# An antibody Fv against an ASCH domain-containing protein

The binder covered a surface of strands, adjoining loops and a short helical stretch on an ASCH domain-containing protein from Alphaproteobacteria. All structures here were modeled, so every effect on binding is a prediction rather than a measurement.

Target: MKSGKKDIELRLYDDKRKLIQIGDMIEFANFSDSRNTFCAEVVALHRAADFASLCQKIDCRRAGMESPEELIKVLAEFYPAERQKEFGVVGIEVKREE

Starting Fv: VH: EVKLEESGGGLVQPGGSMKLSCATSGFTFNDYAMDWVRQSPEKGLEWVAEIGNKANNYATYYAESVKGRFTISRDDSKRRVYLQMNTLRAEDTGIYYCTGGDYEDRYFDYWGQGTLVTVSA VL: DVVMTQTPLSLPVSLGNQASISCRSSQSFLNSNLEYLLHWYLQKPGQSPKLLIYKASDRASGVPDRFSGSGSGTDFTLKISRVEAEDLGVYFCSQPSGSTVTFGSGTKLEIK

In silico complex, binder last:
């Protein structure tokens, strides 16, 4: 990311993601080696009904997207609209430990 | 049928060396990270060492208690894993299990029956 | 350095009753898919450990659905809804940390 680090992870707010707590540590893998990792702490959970609504709460560039239109389009390929309606969505804000 | 069979254990004096071997069959060996886990009454289950597969560049990892003394290796053509143990100590005594599992999330799908290593004067 | 604390150390239970086993870690860890890296194993008498639950709640192949894992943060629970005689043994939790893996001390399930 040219403007700094992506610091919001986007997911459905499904049963597993509903368990995530502020203070949890996430181990992120280097692309070239999945065990060459860095850790980041969960500092906020931004909930919304869908990704379109989430874009009203967060700057989509923090999630690695150039625009809300790009974010909605790209994430619909991974998370269909009916899945968003069923679970809702979450932007998981992290702070890098390193 | 998945099969992991450890061998090479036995009695050894402190300061001695021993090499464990693990023969595997019944699963796609090349897809798995391979580990050694030991068990003793005093310490319970204790992870010892891991070697990743070819996609992991055969990266190796060691518990601090064995680093510098133990060396894990694998032979993909023979579907075998080895543990070279040098400068053995009494606290290395235990049953040594060969395992196959997940490199990224570090859980162990398959376990052998274990081989007993006894380090005693 | 992750510390894993299991309670109770010994759990006597009557057949057909529910059993609950607790595992607490000193530090929570999630993978990049935001899944907790807490795993459960069962070691039956005279056998090697076998994977029971991985990533807090996913059952390993062949594990009956009377076994369930739950929890979040640093506190995790393994439940057996109706204990059967074949469930006798020692239950271990584990969690990776960096390059290492740490196991809990174990909970011995005793059938009354």
């Amino acid at each position: 990311m040219k403007s700094g680090k992506k610091d919001i992870e986007l997911r459905l707010y499904d049963d597993k993601r509903k368990l995530i707590q502020i203070g949890d540590m996430i181990e992120f893998a280097n692309f070239s080696d999945s065990r060459n990792t860095f850790c980041a702490e969960v500092v906020a959970l931004h909930r919304a009904a869908d990704f379109a609504s989430l874009c009203q709460k967060i700057d989509c560039r923090r999630a690695g997207m150039e625009s809300p239109e790009e974010l909605i389009k790209v994430l619909a390929e991974f998370y269909p609209a009916e899945r968003q309606k069923e679970f809702g969505v979450v932007g998981i804000e992290v702070k890098r430990e390193e | 049928e998945v099969k992991l069979e450890e061998s090479g254990g036995g009695l050894v004096q402190p300061g001695g060396s021993m090499k464990l071997s693990c023969a595997t069959s019944g699963f796609t060996f090349n897809d798995y990270a391979m580990d050694w886990v030991r068990q003793s009454p005093e310490k319970g289950l204790e992870w010892v060492a891991e070697i990743g597969n070819k996609a992991n560049n055969y990266a190796t990892y060691y518990a601090e208690s064995v680093k510098g003394r133990f060396t894990i290796s694998r032979d993909d053509s023979k579907r075998r894993v080895y543990l070279q143990m040098n400068t053995l100590r009494a606290e290395d005594t235990g049953i040594y299990y060969c395992t196959g599992g997940d490199y990224e999330d570090r859980y162990f799908d398959y376990w052998g029956q274990g081989t007993l290593v006894t380090v005693s004067a | 350095d992750v510390v894993m604390t299991q309670t109770p150390l010994s759990l006597p239970v009557s057949l057909g009753n529910q059993a609950s086993i607790s595992c607490r870690s000193s530090q929570s860890f999630l993978n990049s898919n935001l899944e907790y890296l807490l795993h459960w194993y069962l070691q039956k008498p005279g056998q090697s450990p076998k994977l029971l639950i991985y990533k807090a709640s996913d059952r390993a192949s062949g594990v009956p659905d009377r076994f369930s894992g739950s929890g979040s943060g640093t506190d995790f629970t393994l439940k057996i809804s109706r204990v059967e005689a074949e469930d006798l043994g020692v239950y271990f939790c584990s969690q990776p940390s960096g390059s290492t893996v740490t196991f809990g001390s174990g909970t011995k399930l005793e059938i009354k």

Numbering is sequential along each chain, and residues without a VH or VL label belong to the target. Initially, VL CDR-L1 paired backbone to backbone with Met25 and Glu27, while VH gathered around Arg35.

## Methionine in place of VL Leu34 and VL Tyr36

Predicted affinity with both methionines showed no real departure from the starting design. VL Met34 kept leucine's contacts with Arg11, Arg17, Ile20, Ile26 and Ile92 and reached Glu9, but lost a backbone hydrogen bond to Arg17. VL Met36 still touched Leu19, without tyrosine's hydrogen bonds to Asp24 and the Leu19 backbone. New hydrogen bonds elsewhere may have compensated. Neither change was kept.

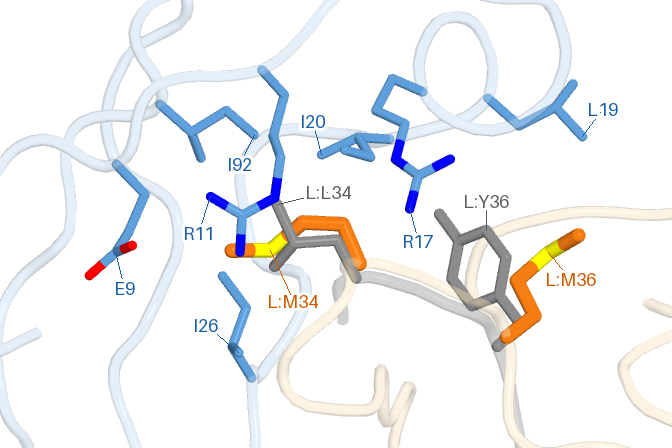
Methionines at VL 34 and 36 near Arg17, Leu19 and Ile20, with old side chains gray, new ones orange and target residues blue. Throughout, dashed lines are the polar contacts of just the one model drawn; the discussion ignores those that don't recur across predictions.

## Glycine in place of VL Leu34

Glycine here was expected to come out ahead, and became the running best. It gave up leucine's contacts and only grazed Lys16, Arg17 and Ile20, while VL Glu35 settled against Lys16. Lost contacts hardly explain a gain; perhaps glycine's flexibility eased the loop's fit.

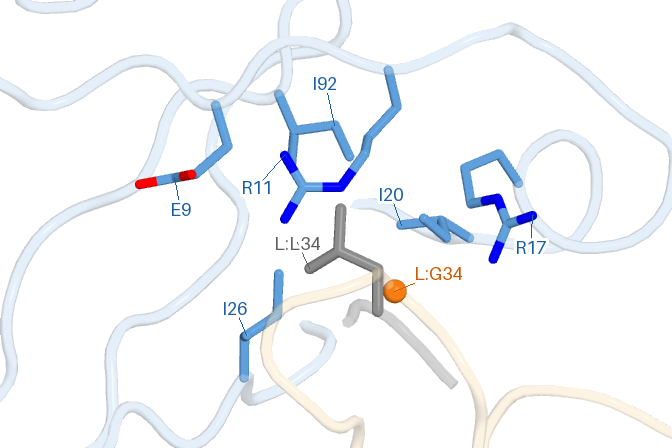
Glycine at VL 34, with Arg11, Arg17, Ile20 and Ile26.

## Glycine in place of VH Arg106, leucine in place of VL Tyr36

Our model estimated that this pair diminished binding. Glycine removed a CDR-H3 salt bridge to Glu27, and leucine touched Leu19 but lacked tyrosine's hydrogen-bonding hydroxyl. Either loss could have mattered.

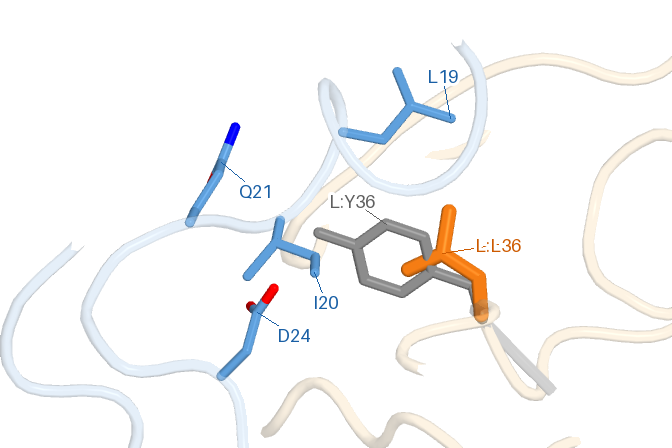
Leucine at VL 36, with Leu19 and Asp24.

## Arginine in place of VH Tyr103 and VL Tyr36

The double-arginine variant's computed binding was weaker than that of the running best. VH Arg103 traded tyrosine's Arg35 contacts for a hydrogen bond to Ser34. VL Arg36 met Leu19 but, despite its charge, formed no salt bridge with Asp24.

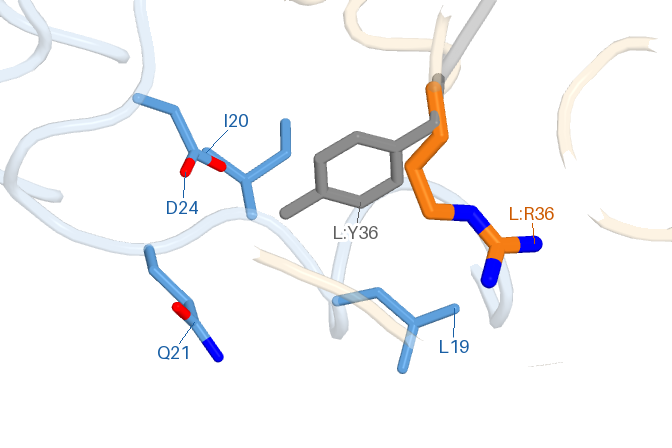
Arginine at VL 36, with Leu19 and Asp24.

## Arginine in place of VH Glu50, glycine in place of VL Tyr36

Predicted affinity for this pair declined sharply from the running best. The charge reversal in CDR-H2 removed a salt bridge to Arg35, and glycine left Leu19 and Asp24 without their tyrosine partner. This variant alone could not apportion the loss.

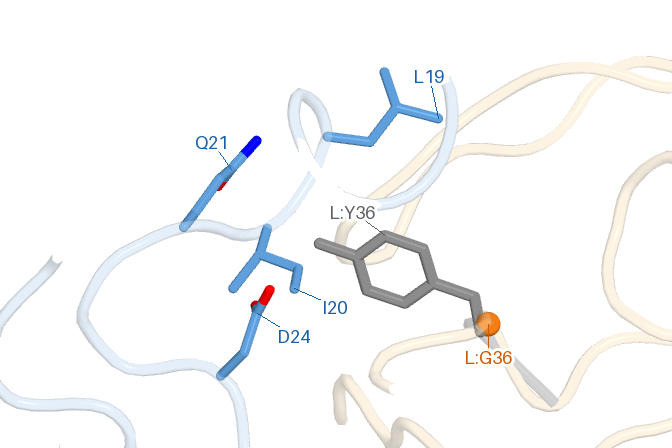
Glycine at VL 36, with Leu19 and Asp24.

## Phenylalanine in place of VL Tyr36, asparagine in place of VL Asp58

This variant was expected to fall far behind the running best. It could not be placed reliably on the target, leaving its contacts unknown. Chemically, it lacked both the tyrosine hydroxyl and the CDR-L2 charge that had paired with Lys16.

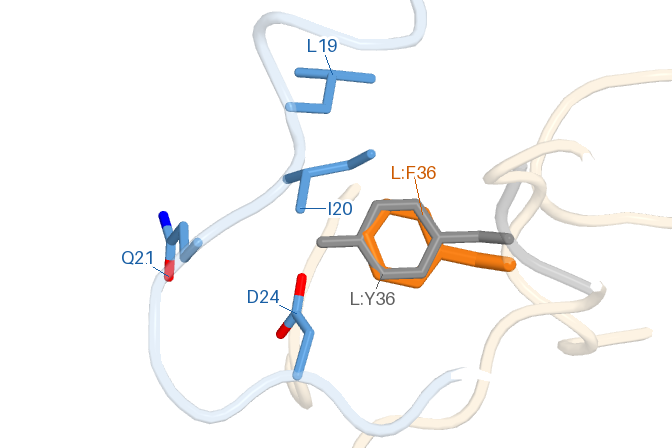
Phenylalanine at VL 36, with Leu19 and Asp24.

## Serine in place of VH Asp105

Our model estimated that serine left binding essentially unchanged. Neither side chain made lasting contact with the target from this CDR-H3 position, and aspartate stayed.

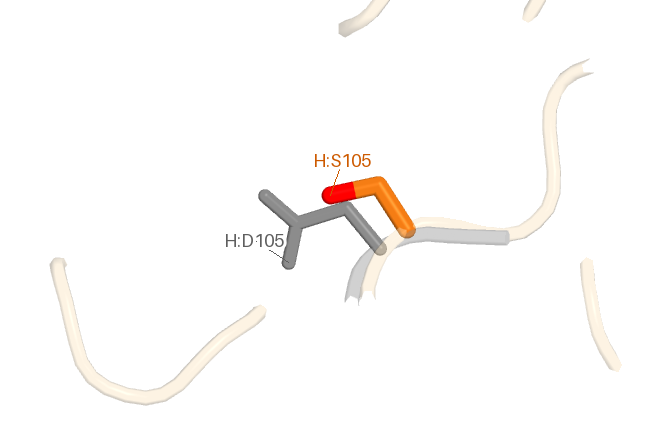
Serine at VH 105, with no target residue near enough to draw.

## Leucine in place of VL Asn31, glutamate in place of VL Gly34

Computed binding with these changes was far weaker than that of the running best. VL Asn31 had lightly brushed Ile26 and Glu27, but the variant yielded no dependable complex. Leucine may have disturbed the loop, or glutamate may have brought charge too close to hydrophobic Ile20 and Ile26.

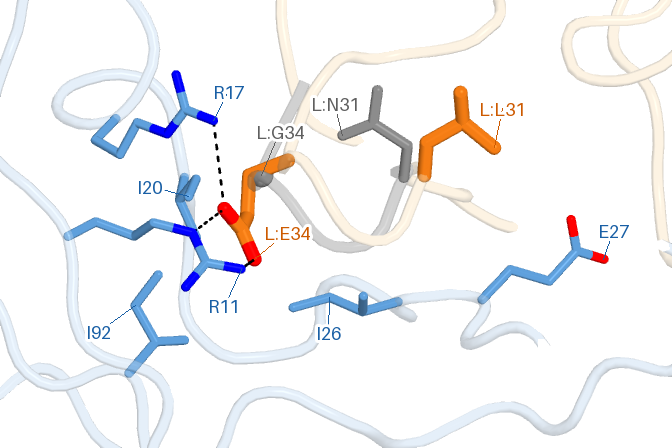
Leucine at VL 31 and glutamate at VL 34, with Arg17, Ile20, Ile26 and Glu27.

## Arginine in place of VH Glu50, glutamine in place of VH Glu104

Predicted affinity improved with this pair, which became the running best. The Arg35 salt bridge vanished again, along with other VH contacts to Arg35, while VH Gln104 skimmed Glu27. Removing negative charge near Glu27 may have helped, though neither change was isolated. That bridge appeared dispensable, which cast suspicion on glycine at VL 36 for the earlier drop.

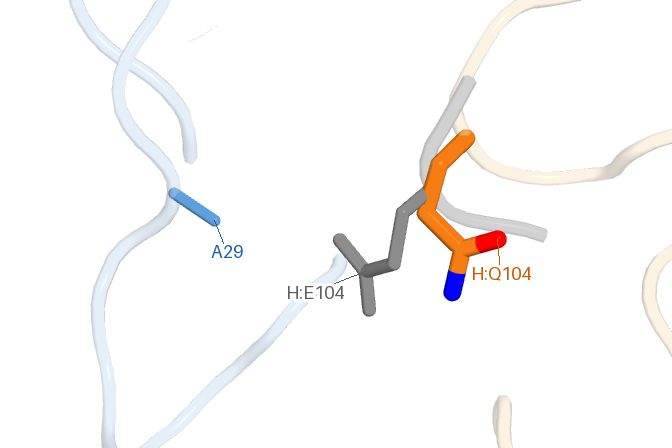
Glutamine at VH 104, with Ala29.

## Aspartate in place of VL Glu35, leucine in place of VL Tyr36

Together, these changes were expected to trail the running best by a wide margin. The shorter acid switched its salt bridge from Lys16 to Arg17. Leucine again kept Leu19 contact while forfeiting tyrosine's hydrogen bonds.

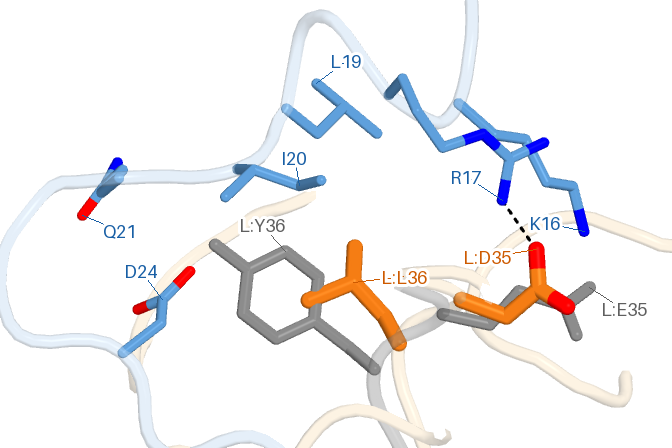
Aspartate at VL 35 and leucine at VL 36, with Lys16, Arg17, Leu19 and Asp24.

## Arginine in place of VL Ser57

Our model estimated that arginine greatly diminished binding. Serine in CDR-L2 had just reached Lys16; arginine brushed Asp15, Lys16 and Leu19 without forming a salt bridge. Added bulk and positive charge beside Lys16 were plausible causes.

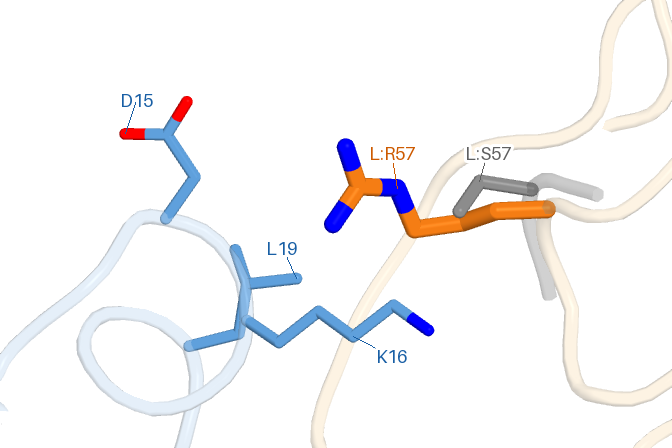
Arginine at VL 57, with Asp15, Lys16 and Leu19.

## Aspartate in place of VL Glu35

With aspartate alone, computed binding was on par with the running best. It bridged both Lys16 and Arg17, suggesting that either acid suited this basic patch and that leucine at VL 36 had driven the paired variant's decline. Glutamate was retained.

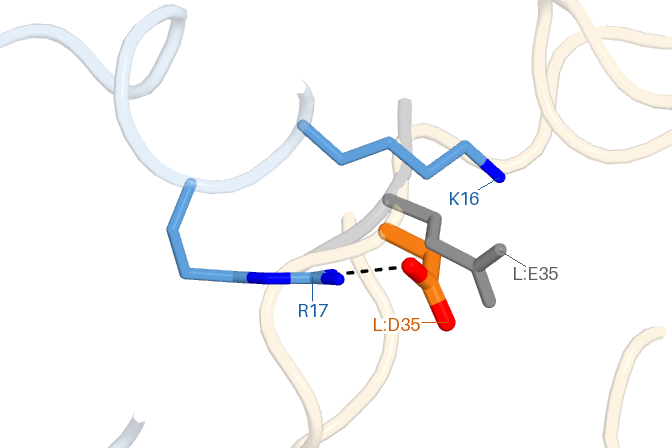
Aspartate at VL 35, with Lys16 and Arg17.

## Threonine in place of VH Tyr103, tryptophan in place of VL Glu35

Predicted affinity for this variant declined steeply. Threonine lost tyrosine's faint contacts with Ser34 and Arg35. Tryptophan lay against Lys16 but could not form a salt bridge, plausibly the greater loss, although the effects were not separated.

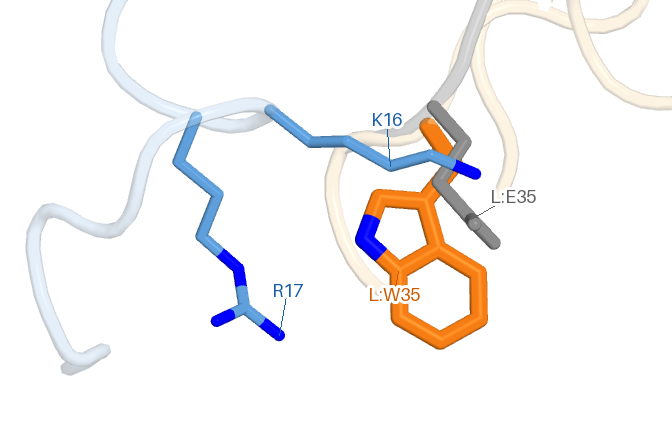
Tryptophan at VL 35, with Lys16 and Arg17.

## Tyrosine in place of VL Ser32

Tyrosine was expected to come out behind the running best. It preserved serine's backbone hydrogen bonds to Arg11 and Glu27 and its contact with Phe28, so the contacts did not explain the decline. The larger ring may have strained the fit.

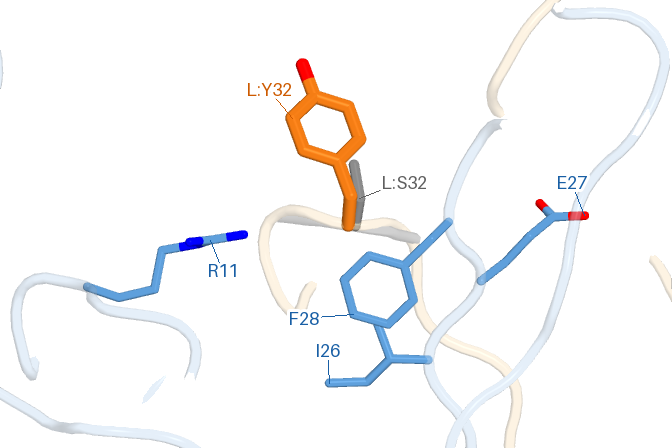
Tyrosine at VL 32, with Arg11, Glu27 and Phe28.

## Arginine in place of VL Leu30

Our model estimated that this change severely diminished binding, and no trustworthy arrangement emerged. Leucine had rested against Asp24 and Ile26 while its backbone paired with Met25 and Glu27. A long, charged side chain probably fitted this partly hydrophobic site poorly.

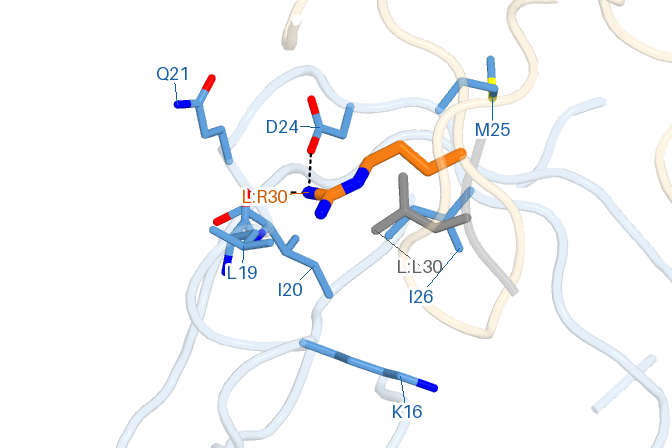
Arginine at VL 30, with Ile20, Asp24, Met25 and Ile26.

## Arginine in place of VL Phe29, leucine in place of VL Gly98

This variant's computed binding was stronger, making it the running best. VL Arg29 kept phenylalanine's contact with Cys39 but lost Glu27. In CDR-L3, where glycine had scarcely reached Glu27, leucine lay against Glu27, Phe38 and Cys39 and formed a backbone hydrogen bond to Glu27. VH Tyr61 and VH Arg106 also engaged Phe31. Added nonpolar coverage may have helped, but the credit belonged to the pair.

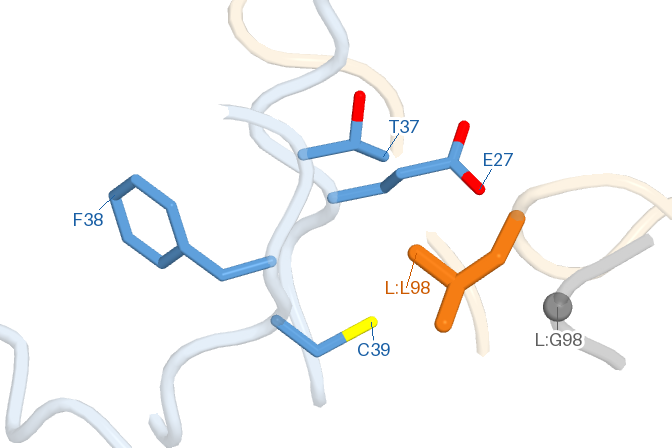
Leucine at VL 98, with Glu27, Phe38 and Cys39.

## Aspartate in place of VH Ala55, lysine in place of VL Tyr36

Predicted affinity with these changes fell far below the running best. VH Asp55 gained a backbone hydrogen bond to Ser32, which alanine had only grazed. Lysine kept the Leu19 contacts and formed a salt bridge with Asp24. These bonds did not explain the drop; losing the aromatic ring, or VH Tyr61's packing against Phe31, might have contributed.

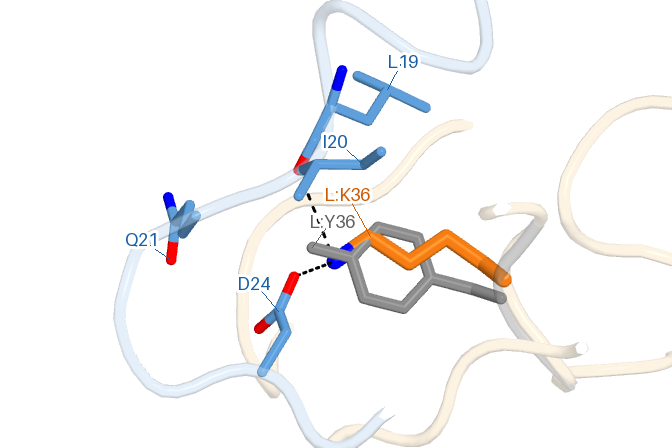
Lysine at VL 36, with Leu19 and Asp24.

## What this target wants from a binder

The best design carried VH Arg50, VH Gln104, VL Arg29, VL Gly34 and VL Leu98. Its predicted binding far exceeded that of the start, with moderate confidence in the modeled interface.

Final Fv: VH: EVKLEESGGGLVQPGGSMKLSCATSGFTFNDYAMDWVRQSPEKGLEWVARIGNKANNYATYYAESVKGRFTISRDDSKRRVYLQMNTLRAEDTGIYYCTGGDYQDRYFDYWGQGTLVTVSA VL: DVVMTQTPLSLPVSLGNQASISCRSSQSRLNSNGEYLLHWYLQKPGQSPKLLIYKASDRASGVPDRFSGSGSGTDFTLKISRVEAEDLGVYFCSQPSLSTVTFGSGTKLEIK

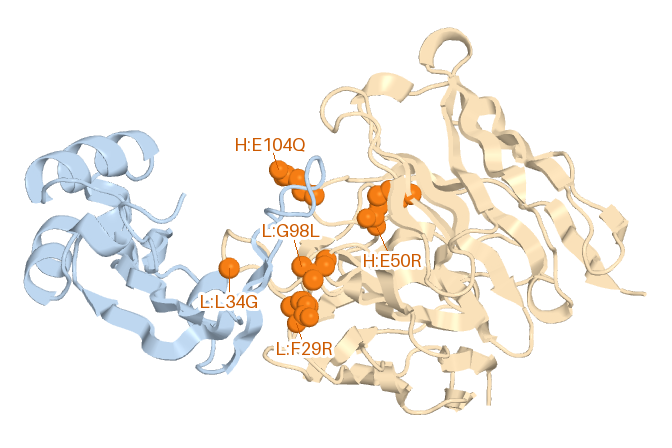
The final complex, with the target pale blue, the binder pale orange and changed side chains as orange spheres.

The predictions favored an interface carried by CDR-L1 and its backbone pairing with Met25 and Glu27, with hydrophobic leucine at VL 30, small serine at VL 32 and glycine at VL 34. Tyrosine at VL 36 offered both a ring for Leu19 and a hydroxyl for Asp24. Its replacements all came with second changes, and only the methionine variant held level.

Around this core, the models favored acids at VL 35 and VL 58 facing Lys16, arginine at VH 106 facing Glu27 and, as part of a pair, leucine at VL 98 against Phe38 and Cys39. The Arg35 salt bridge appeared optional. The clearest changes to avoid were arginine at VL 30 or VL 57, tyrosine at VL 32 and, by inference, leucine or glycine at VL 36.